# Tuning a nanobody against a ubiquinone biosynthesis O-methyltransferase

The target, a ubiquinone biosynthesis O-methyltransferase from Bacillaceae, poses a problem of mixed chemistry. Its site spans helices and strands where aromatic and methionine side chains lie near acids and amides. A binder must cover greasy surface while compensating any polar group it takes away from water. Every structure and binding effect described here is a computational prediction, not a measurement.

Target sequence: MVYNKMAGVYDRFMENAPYDQWTSFTKELLTIYQPNPNAIIDLGCGTGQITLLLAKLGFEMTGVDFASDMLSIAQQRASEENIAVQWIQQDLNALETGKTYDVAISYCDVMNYITKEDELQQVFSNVYQTLSKEGLFLFDVHAISYVENDLQDNTFSEMYEDMGYVWFCDAGTYHGEMYHDMTFFVKDKEQYERFDEQHHQRTFPTKDYLTWLRNVGFDIIGICSDFDTTFISPEQADQSQRIFIICRK

Starting nanobody: QVQLQESGGGLVQPGGSLRLSCAASGLSGGLGRASWYRQAPGKERELVATTSPNGVYTQYADSVKGRFTISRDNAKNTVSLQMNSLKPEDTAVYYCNLQVVRFGGPDDYWGQGTQVTVSS

Predicted complex (target, then binder):
């Protein structure tokens, strides 16, 4: 199974990702806008790295992902650290957990995997329904200028002592659309094992996200970029790399 | 491990030219987004010029358009800033910035800066 092997490879390549920055960002904003939340849901939690960091801070966490092999790694990681987290396998298009949460987060450009406007608005509506009154939704996406100027039609590669990758990013038909063709090499004893992945993402201008969130019923608290908790305009956000949108039911 | 070293600064008369160079070491691939910033005494650091990883997209501060040209040589891991028709207000410390695109998110690197002084 391609996803089973890739889930373990993903963690190795993401080992040095700045997960602490997501955690610190979240803690700071919750202190101001949703102090003492009863329950937090992590939408698109992957292997649970951010989920578990927040659980260690004392938050009651639920992690949602559609990939069962990702959740298996997340559950194993939680078990090894003696941390109780509820893991739910669901597609965000059909999100239904049977309870409400005070905070929903969706980090690491998970929302960019939803490439159709109507599907994204359906996911926003599902998130709205899963939140308690005055609940917060925080998520990040790639900024439109970063995608169009830095990522599209470029090739990226790195080679470390025991692993490496080649990553082609091709523009699609729509603005902000990307097709990622990735080849990973992981050393196993004296040989390298090759893994291939294809991903499809799309980002949108910040104004479009705000319009769709408001149409669902959210109030916009603020927009941040690149882990800075200072609020900025949609125009400034479009010129950044990673945009965080903070909104309230 | 990634280190940026600027060179090419110095003292020049108004109307003169200088070429700044930024050499990157410790990279395993291309440079990523490369930029030149400058900071004059008592002022905030400001963007001067930027170029995308493949060099196709470039952008300049209004104050330098038509006078400065950013270029890159990805085979040598260098970024250059050609500065023509220099003015006293261009006097500043110039910094090289490299934003490397990586799986897991970009990494941001800065050089230590090179002084440019435009004076009679």
């Amino acid at each position: 199974m391609v996803y089973n092997k890739m889930a373990g490879v993903y963690d190795r390549f993401m080992e040095n990702a700045p997960y602490d920055q997501w955690t610190s960002f979240t803690k700071e904003l919750l202190t101001i806008y949703q102090p003492n939340p009863n329950a937090i849901i992590d939408l698109g939690c992957g292997t649970g790295q951010i989920t578990l960091l927040l659980a260690k801070l004392g938050f009651e966490m639920t992690g949602v992902d559609f990939a069962s092999d990702m959740l298996s790694i997340a559950q194993q990681r939680a078990s090894e650290e003696n941390i109780a987290v509820q893991w739910i396998q669901q597609d965000l298009n059909a999100l239904e957990t049977g309870k409400t949460y005070d905070v929903a987060i969706s980090y690491c450009d998970v929302m960019n995997y939803i490439t159709k406007e109507d599907e994204l608005q359906q996911v926003f509506s599902n998130v709205y329904q899963t939140l308690s009154k005055e609940g917060l939704f925080l998520f990040d996406v790639h900024a439109i200028s970063y995608v169009e100027n830095d990522l599209q039609d470029n090739t990226f590669s790195e080679m470390y002592e025991d692993m490496g990758y080649v990553w082609f990013c091709d523009a699609g038909t729509y603005h902000g659309e990307m097709y990622h063709d990735m080849t990973f090499f992981v050393k196993d004893k004296e040989q390298y094992e090759r893994f291939d992945e294809q991903h499809h993402q799309r980002t949108f201008p910040t104004k479009d996200y705000l319009t769709w969130l408001r149409n669902v019923g959210f109030d916009i608290i603020g927009i941040c970029s690149d882990f800075d908790t200072t609020f900025i305009s949609p125009e400034q956000a479009d010129q950044s790399q990673r945009i965080f949108i903070i909104c309230r039911k | 491990q990634v280190q940026l070293q600027e060179s090419g600064g110095g003292l020049v008369q108004p109307g003169g030219s200088l070429r700044l160079s930024c050499a990157a070491s410790g990279l395993s691939g291309g440079l990523g987004r490369a930029s030149w910033y400058r900071q004059a005494p008592g002022k905030e650091r400001e963007l001067v010029a930027t170029t995308s990883p493949n060099g196709v997209y470039t952008q300049y501060a209004d104050s330098v358009k038509g006078r400065f040209t950013i270029s890159r040589d990805n085979a040598k891991n260098t970024v250059s800033l050609q500065m023509n028709s220099l003015k006293p207000e261009d006097t500043a410390v110039y910094y090289c910035n490299l934003q490397v695109v990586r799986f897991g998110g970009p990494d941001d690197y800065w050089g230590q800066g090179t002084q440019v002084t435009v004076s009679s």

Residues are numbered sequentially along each chain, not by an antibody scheme. Each step replaces residues in the binder's loops (CDR1, CDR2 and CDR3) and is compared with the best design so far.

## Step 1: Gly104 to Leu

Replacing Gly104 with Leu in CDR3 comes out level in the prediction. Glycine only grazes the target, whereas leucine rests against target Met14, Ala17, Tyr19 and Cys108 and makes a backbone hydrogen bond to Arg242. Binder Phe103 finds new partners but loses target Tyr10 and Phe13 and its bond to Tyr165, so gains and losses may cancel. Gly104 stays.

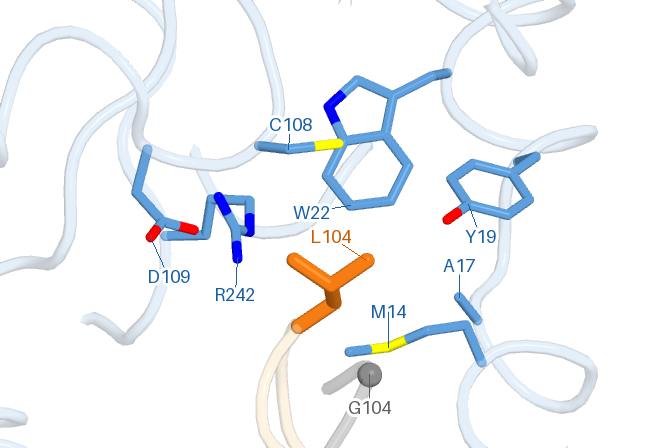
Gly104 to Leu near target Met14, Ala17 and Tyr19, with the old side chain gray, the new one orange and target residues blue. These views use one predicted model apiece and draw its polar contacts as dashes; a bond that most other predictions lack is treated as absent in the text.

## Step 2: Arg102 to Lys

With Arg102 changed to Lys in CDR3, the design comes out far behind in the prediction. Arginine forms a salt bridge with target Glu158, and the lysine variant has no reliable docked position. Charge alone seems insufficient: arginine's longer reach and flat, hydrogen-bonding guanidinium group may matter. Arg102 is kept.

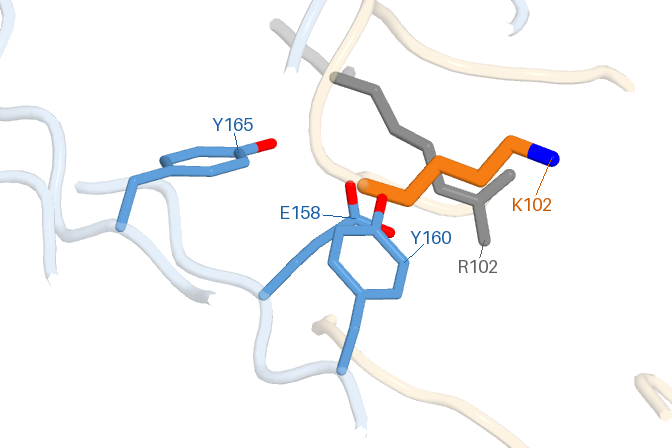
Arg102 to Lys, overlaid on the earlier pose, near target Glu158, Tyr160 and Tyr165.

## Step 3: Arg33 to Leu

Changing Arg33 to Leu in CDR1 puts the design far behind in the prediction. The arginine lies against target Asp150 in a salt bridge, which leucine cannot form. No dependable complex emerges, plausibly because that acid loses its partner. Arg33 remains.

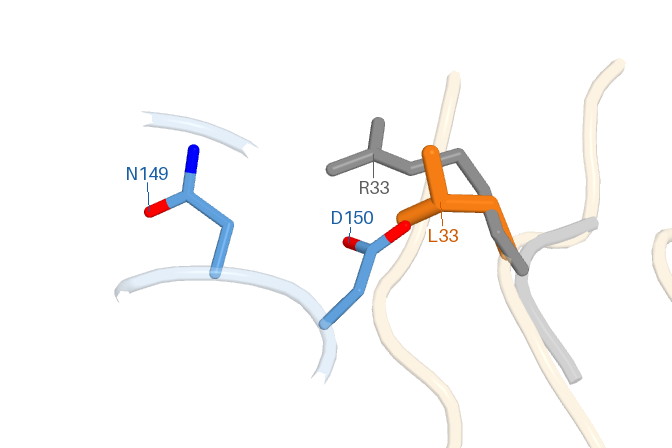
Arg33 to Leu, overlaid on the earlier pose, near target Asn149 and Asp150.

## Step 4: Arg33 to Tyr, Tyr57 to Arg, Gly104 to Leu

These replacements, one in each loop, come out far behind in the prediction, with no trustworthy pose. They remove the bridge to target Asp150 and the CDR2 ring that touches target Asn149. Leu104 was tolerated alone, and step 3 makes losing Arg33 a likely cause, though the effects cannot be separated. None is adopted.

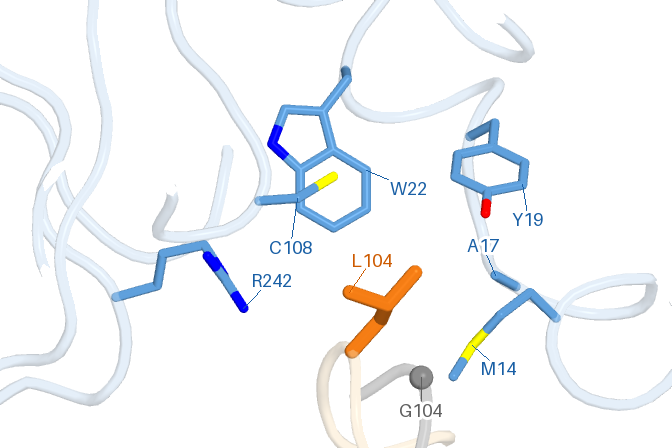
Gly104 to Leu near target Met14, Ala17 and Tyr19.

## Step 5: Gly30 to Ser, Val101 to Ile, Gly104 to Ser

This combination comes out ahead in the prediction. In CDR1, where Gly30 had no lasting contact, serine touches target Phe156 and hydrogen-bonds to the Ser157 backbone through both its own backbone and its side chain. In CDR3, the larger Ile101 keeps target Phe156 and Trp167 while trading Leu151 for Tyr146, and Ser104 settles against target Met14 and Ala17.

Pairing with a strand edge and filling an aromatic patch could both help, but no single replacement can take the credit. All three carry forward.

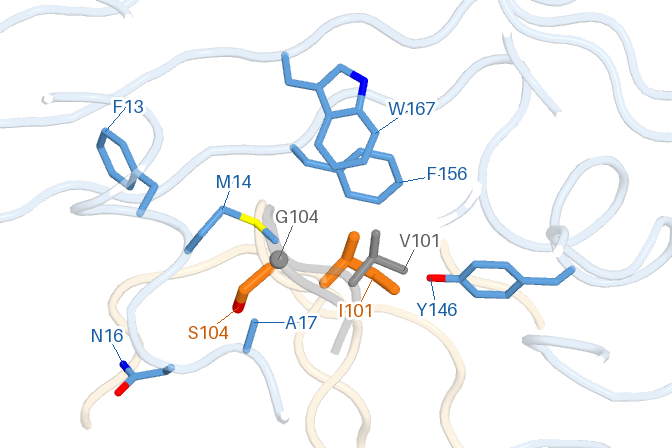
Val101 to Ile and Gly104 to Ser near target Met14, Ala17, Tyr146, Phe156 and Trp167.

## Step 6: Ser28 to Asp, Ser30 to Glu, Phe103 to Glu

The prediction places this trio far behind, without a convincing pose. The CDR1 serines had followed target Ser157 to Tyr160, and Phe103 had sat among target aromatics and methionines. Burying a carboxylate there, or bringing acids near target Glu158, is probably costly, though neither explanation is isolated. All are discarded.

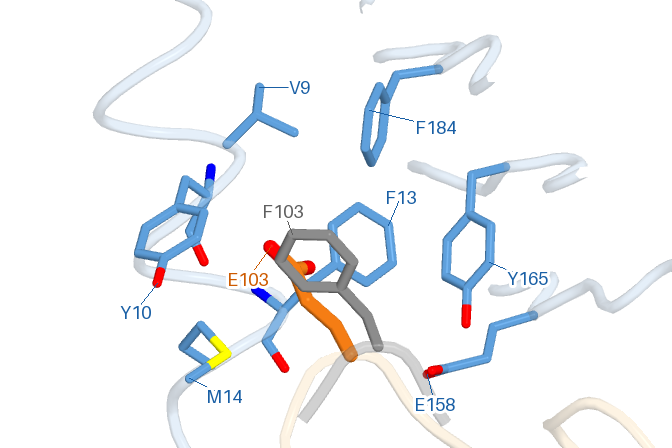
Phe103 to Glu, overlaid on the earlier pose, near target Tyr10, Phe13, Tyr165 and Phe184.

## Step 7: Phe103 to Ile

Exchanging Phe103 for Ile in CDR3 moves the design ahead in the prediction. Isoleucine retains contact with target Tyr165, Met182 and Phe184, plus the backbone bond to Tyr165, but gives up Tyr10, Phe13, Met14 and a bond to Glu158. Binder Ile101 shifts from target Tyr146 to Leu151. These contacts do not readily explain the gain; perhaps a compact hydrophobic group fits with less strain. Ile103 joins the best design so far.

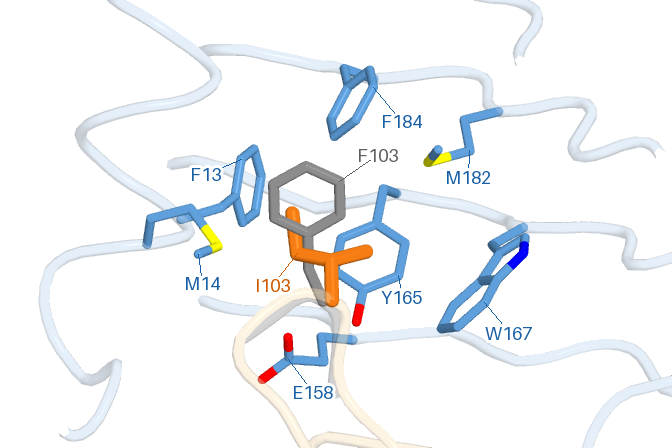
Phe103 to Ile near target Tyr165, Met182 and Phe184.

## Step 8: Gln99 to Leu

Leu in place of Gln99 in CDR3 comes out ahead in the prediction. A hydrogen bond to target Gln241 gives way to packing against Gln241 and Tyr146. Leucine may cover that ring without the cost of desolvating an amide. CDR2 also gains: Pro53 meets target Phe156, and Asn54 adds hydrogen bonds to target Asp153 and Asn154. Leu99 is retained.

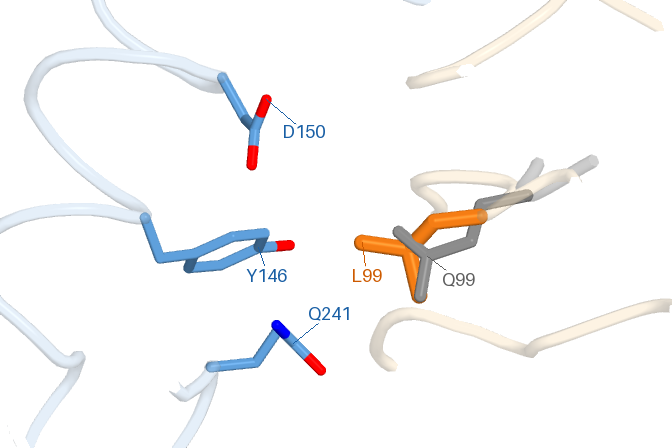
Gln99 to Leu near target Tyr146, Asp150 and Gln241.

## Step 9: Ser28 to Thr, Val56 to Arg, Asp107 to Gly

Together these come out about even in the prediction. Thr28 adds a hydrogen bond to target Glu158, Arg56 brings a previously unengaged CDR2 position into a salt bridge with target Asp153, and position 107 stays off the target. Meanwhile, binder Asn54 loses a bond to target Asn154, and binder Pro106 leaves target Tyr146, possibly offsetting the gains. The set is not kept.

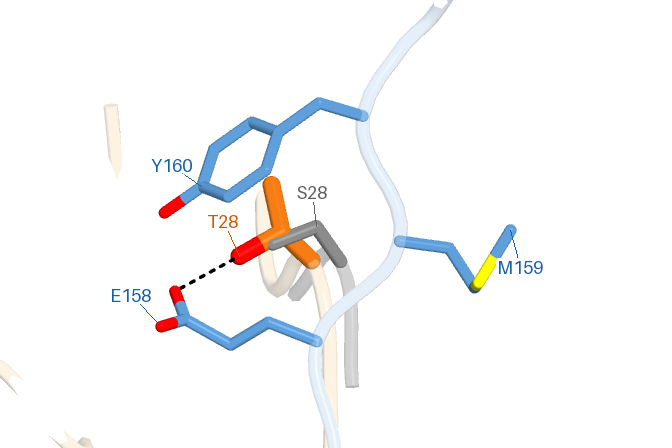
Ser28 to Thr near target Glu158, Met159 and Tyr160.

## Step 10: Asn54 to Thr

Replacing Asn54 with Thr in CDR2 leaves the design far behind in the prediction. Asparagine hydrogen-bonds to target Asn154 and the Asp153 backbone, while threonine only brushes Asn154. Neighboring Pro53 also loses target Asp150 and Asn154. The amide's reach and geometry appear to hold this loop in place. Asn54 stays.

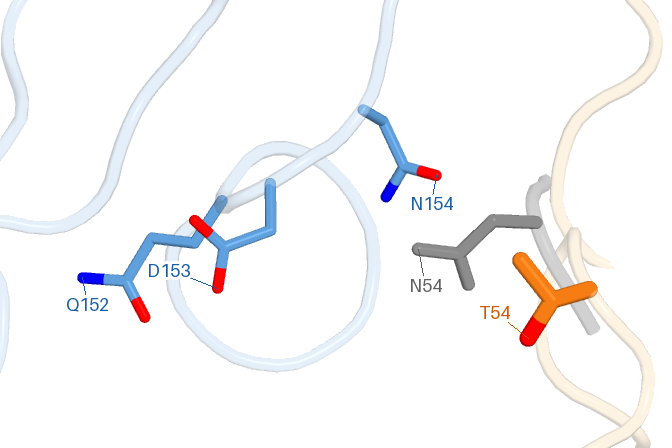
Asn54 to Thr near target Gln152, Asp153 and Asn154.

## Step 11: Ser28 to Thr

Alone, Ser28 to Thr in CDR1 comes out level in the prediction. Threonine preserves the backbone pairing with target Met159 and contact with Tyr160, and adds a hydrogen bond to Glu158. That bond may merely replace one to water. Ser28 remains.

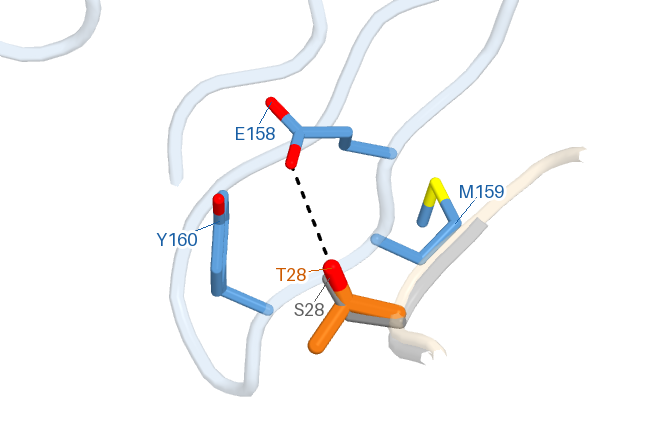
Ser28 to Thr beside target Glu158, Met159 and Tyr160.

## Step 12: Asp107 to Gly

The prediction shows little change for Asp107 to Gly in CDR3. Neither residue makes steady contact with the target, which probably explains the tolerance, although binder Pro106 slips off target Tyr146. Asp107 is kept.

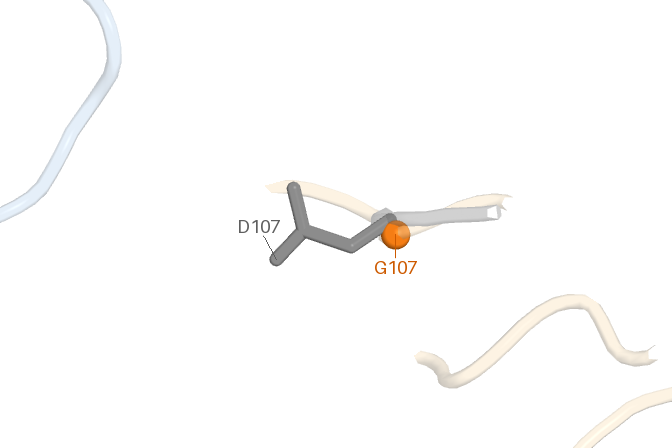
Asp107 to Gly, with no target residue close enough to draw.

## Step 13: Asn54 to His

With Asn54 changed to His, the design falls far behind in the prediction. Histidine can donate and accept hydrogen bonds, yet it reproduces none of asparagine's and merely skims target Asn154. Binder Pro53 and Tyr57 lose contacts too. As with threonine, polarity seems inadequate without the matching shape. The replacement is dropped.

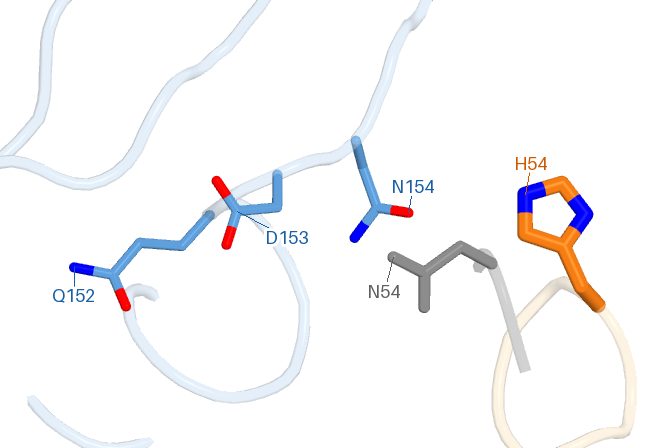
Asn54 to His near target Gln152, Asp153 and Asn154.

## Step 14: Ser28 to Arg, Ser30 to Tyr, Asn54 to Thr

This set comes out far behind in the prediction. Arg28 leaves the target, Tyr30 only grazes target Phe156 and Ser157, and the CDR1 backbone pairing disappears along with the bonds from position 54. Since Thr54 alone causes a large setback, the cost of the bulkier CDR1 residues is uncertain. None carries forward.

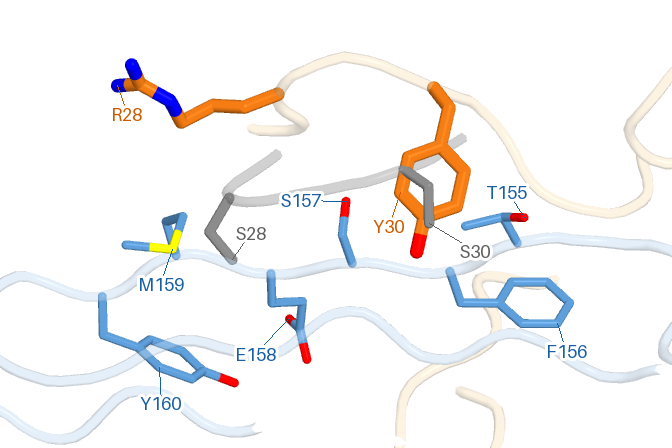
Ser30 to Tyr and Ser28 to Arg along target Thr155 to Tyr160.

## Step 15: Gly29 to Lys, Ser30 to Leu, Tyr57 to Gln

These replacements land behind in the prediction. Gly29 had lightly touched the target strand, but neither Lys29 nor Leu30 holds a contact. The bonds to target Ser157 vanish, and binder Ser28 loses target Met159 and Tyr160. In CDR2, Gln57 only brushes target Asn149, where tyrosine had packed. Larger residues may pull CDR1 off the strand, though the loss of Tyr57 could contribute. The best design so far stands.

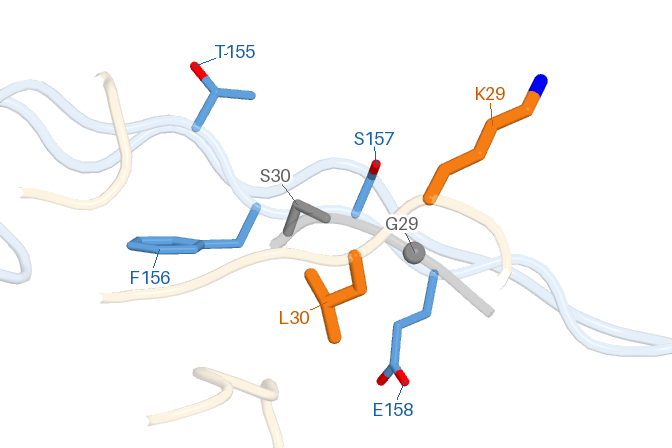
Ser30 to Leu and Gly29 to Lys along target Thr155 to Glu158.

## Step 16: Arg102 to Asn

Changing Arg102 to Asn in CDR3 sends the design far behind in the prediction, with no credible pose. Short, neutral asparagine cannot recreate the salt bridge to target Glu158. Taken with the lysine result, this suggests a need for arginine's shape as well as its charge. Arg102 stays.

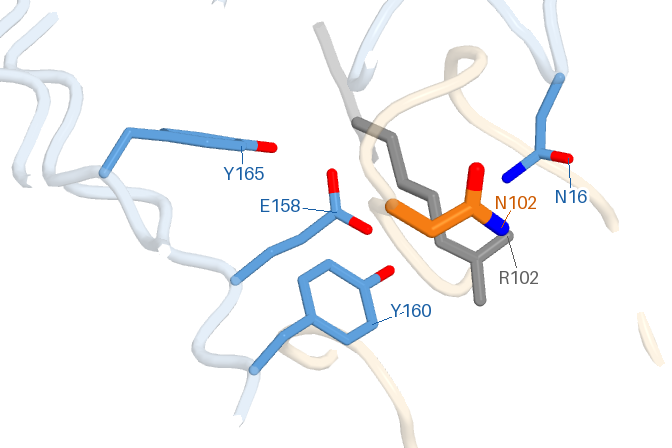
Arg102 to Asn, overlaid on the earlier pose, near target Glu158, Tyr160 and Tyr165.

## The resulting design

The best design overall comes from step 8 and carries Gly30 to Ser, Gln99 to Leu, Val101 to Ile, Phe103 to Ile and Gly104 to Ser. It comes out far ahead of the start in the prediction, with a confidently modelled interface.

Final nanobody: QVQLQESGGGLVQPGGSLRLSCAASGLSGSLGRASWYRQAPGKERELVATTSPNGVYTQYADSVKGRFTISRDNAKNTVSLQMNSLKPEDTAVYYCNLLVIRISGPDDYWGQGTQVTVSS

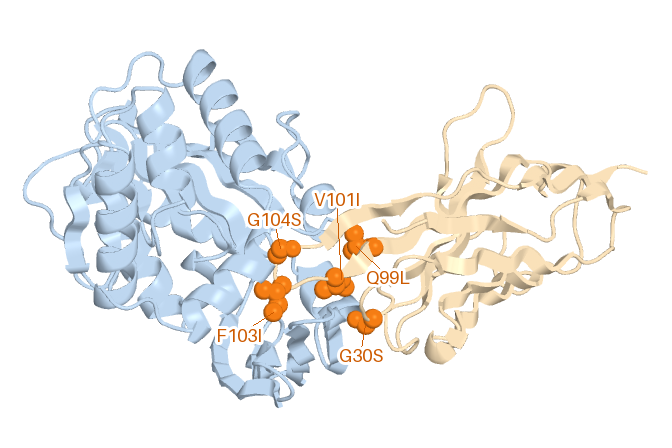
The whole final complex, with the target pale blue, the binder pale orange and side chains that differ from the start as orange spheres.

## What this target wants from a binder

The predictions favor keeping polar anchors: binder Arg33 against target Asp150, Arg102 against target Glu158, and Asn54 against target Asp153 and Asn154. Every replacement tried at these positions, even lysine for Arg102, comes with a large setback.

In CDR3, they favor branched aliphatic side chains: Leu99 beside target Tyr146, and Ile103 against target Tyr165, Met182 and Phe184. Ile101, on target Phe156 and Trp167, and Ser104, on target Met14 and Ala17, fit the model but are supported only as part of a group.

In CDR1, they favor small hydroxyl-bearing residues at 28 and 30, whose backbones pair with target Met159 and Ser157. Bulk or charge there, and an acid at 103, look best avoided, although that evidence comes from combined replacements. Extra contacts alone, as with Leu104 or Thr28, bring no predicted advantage.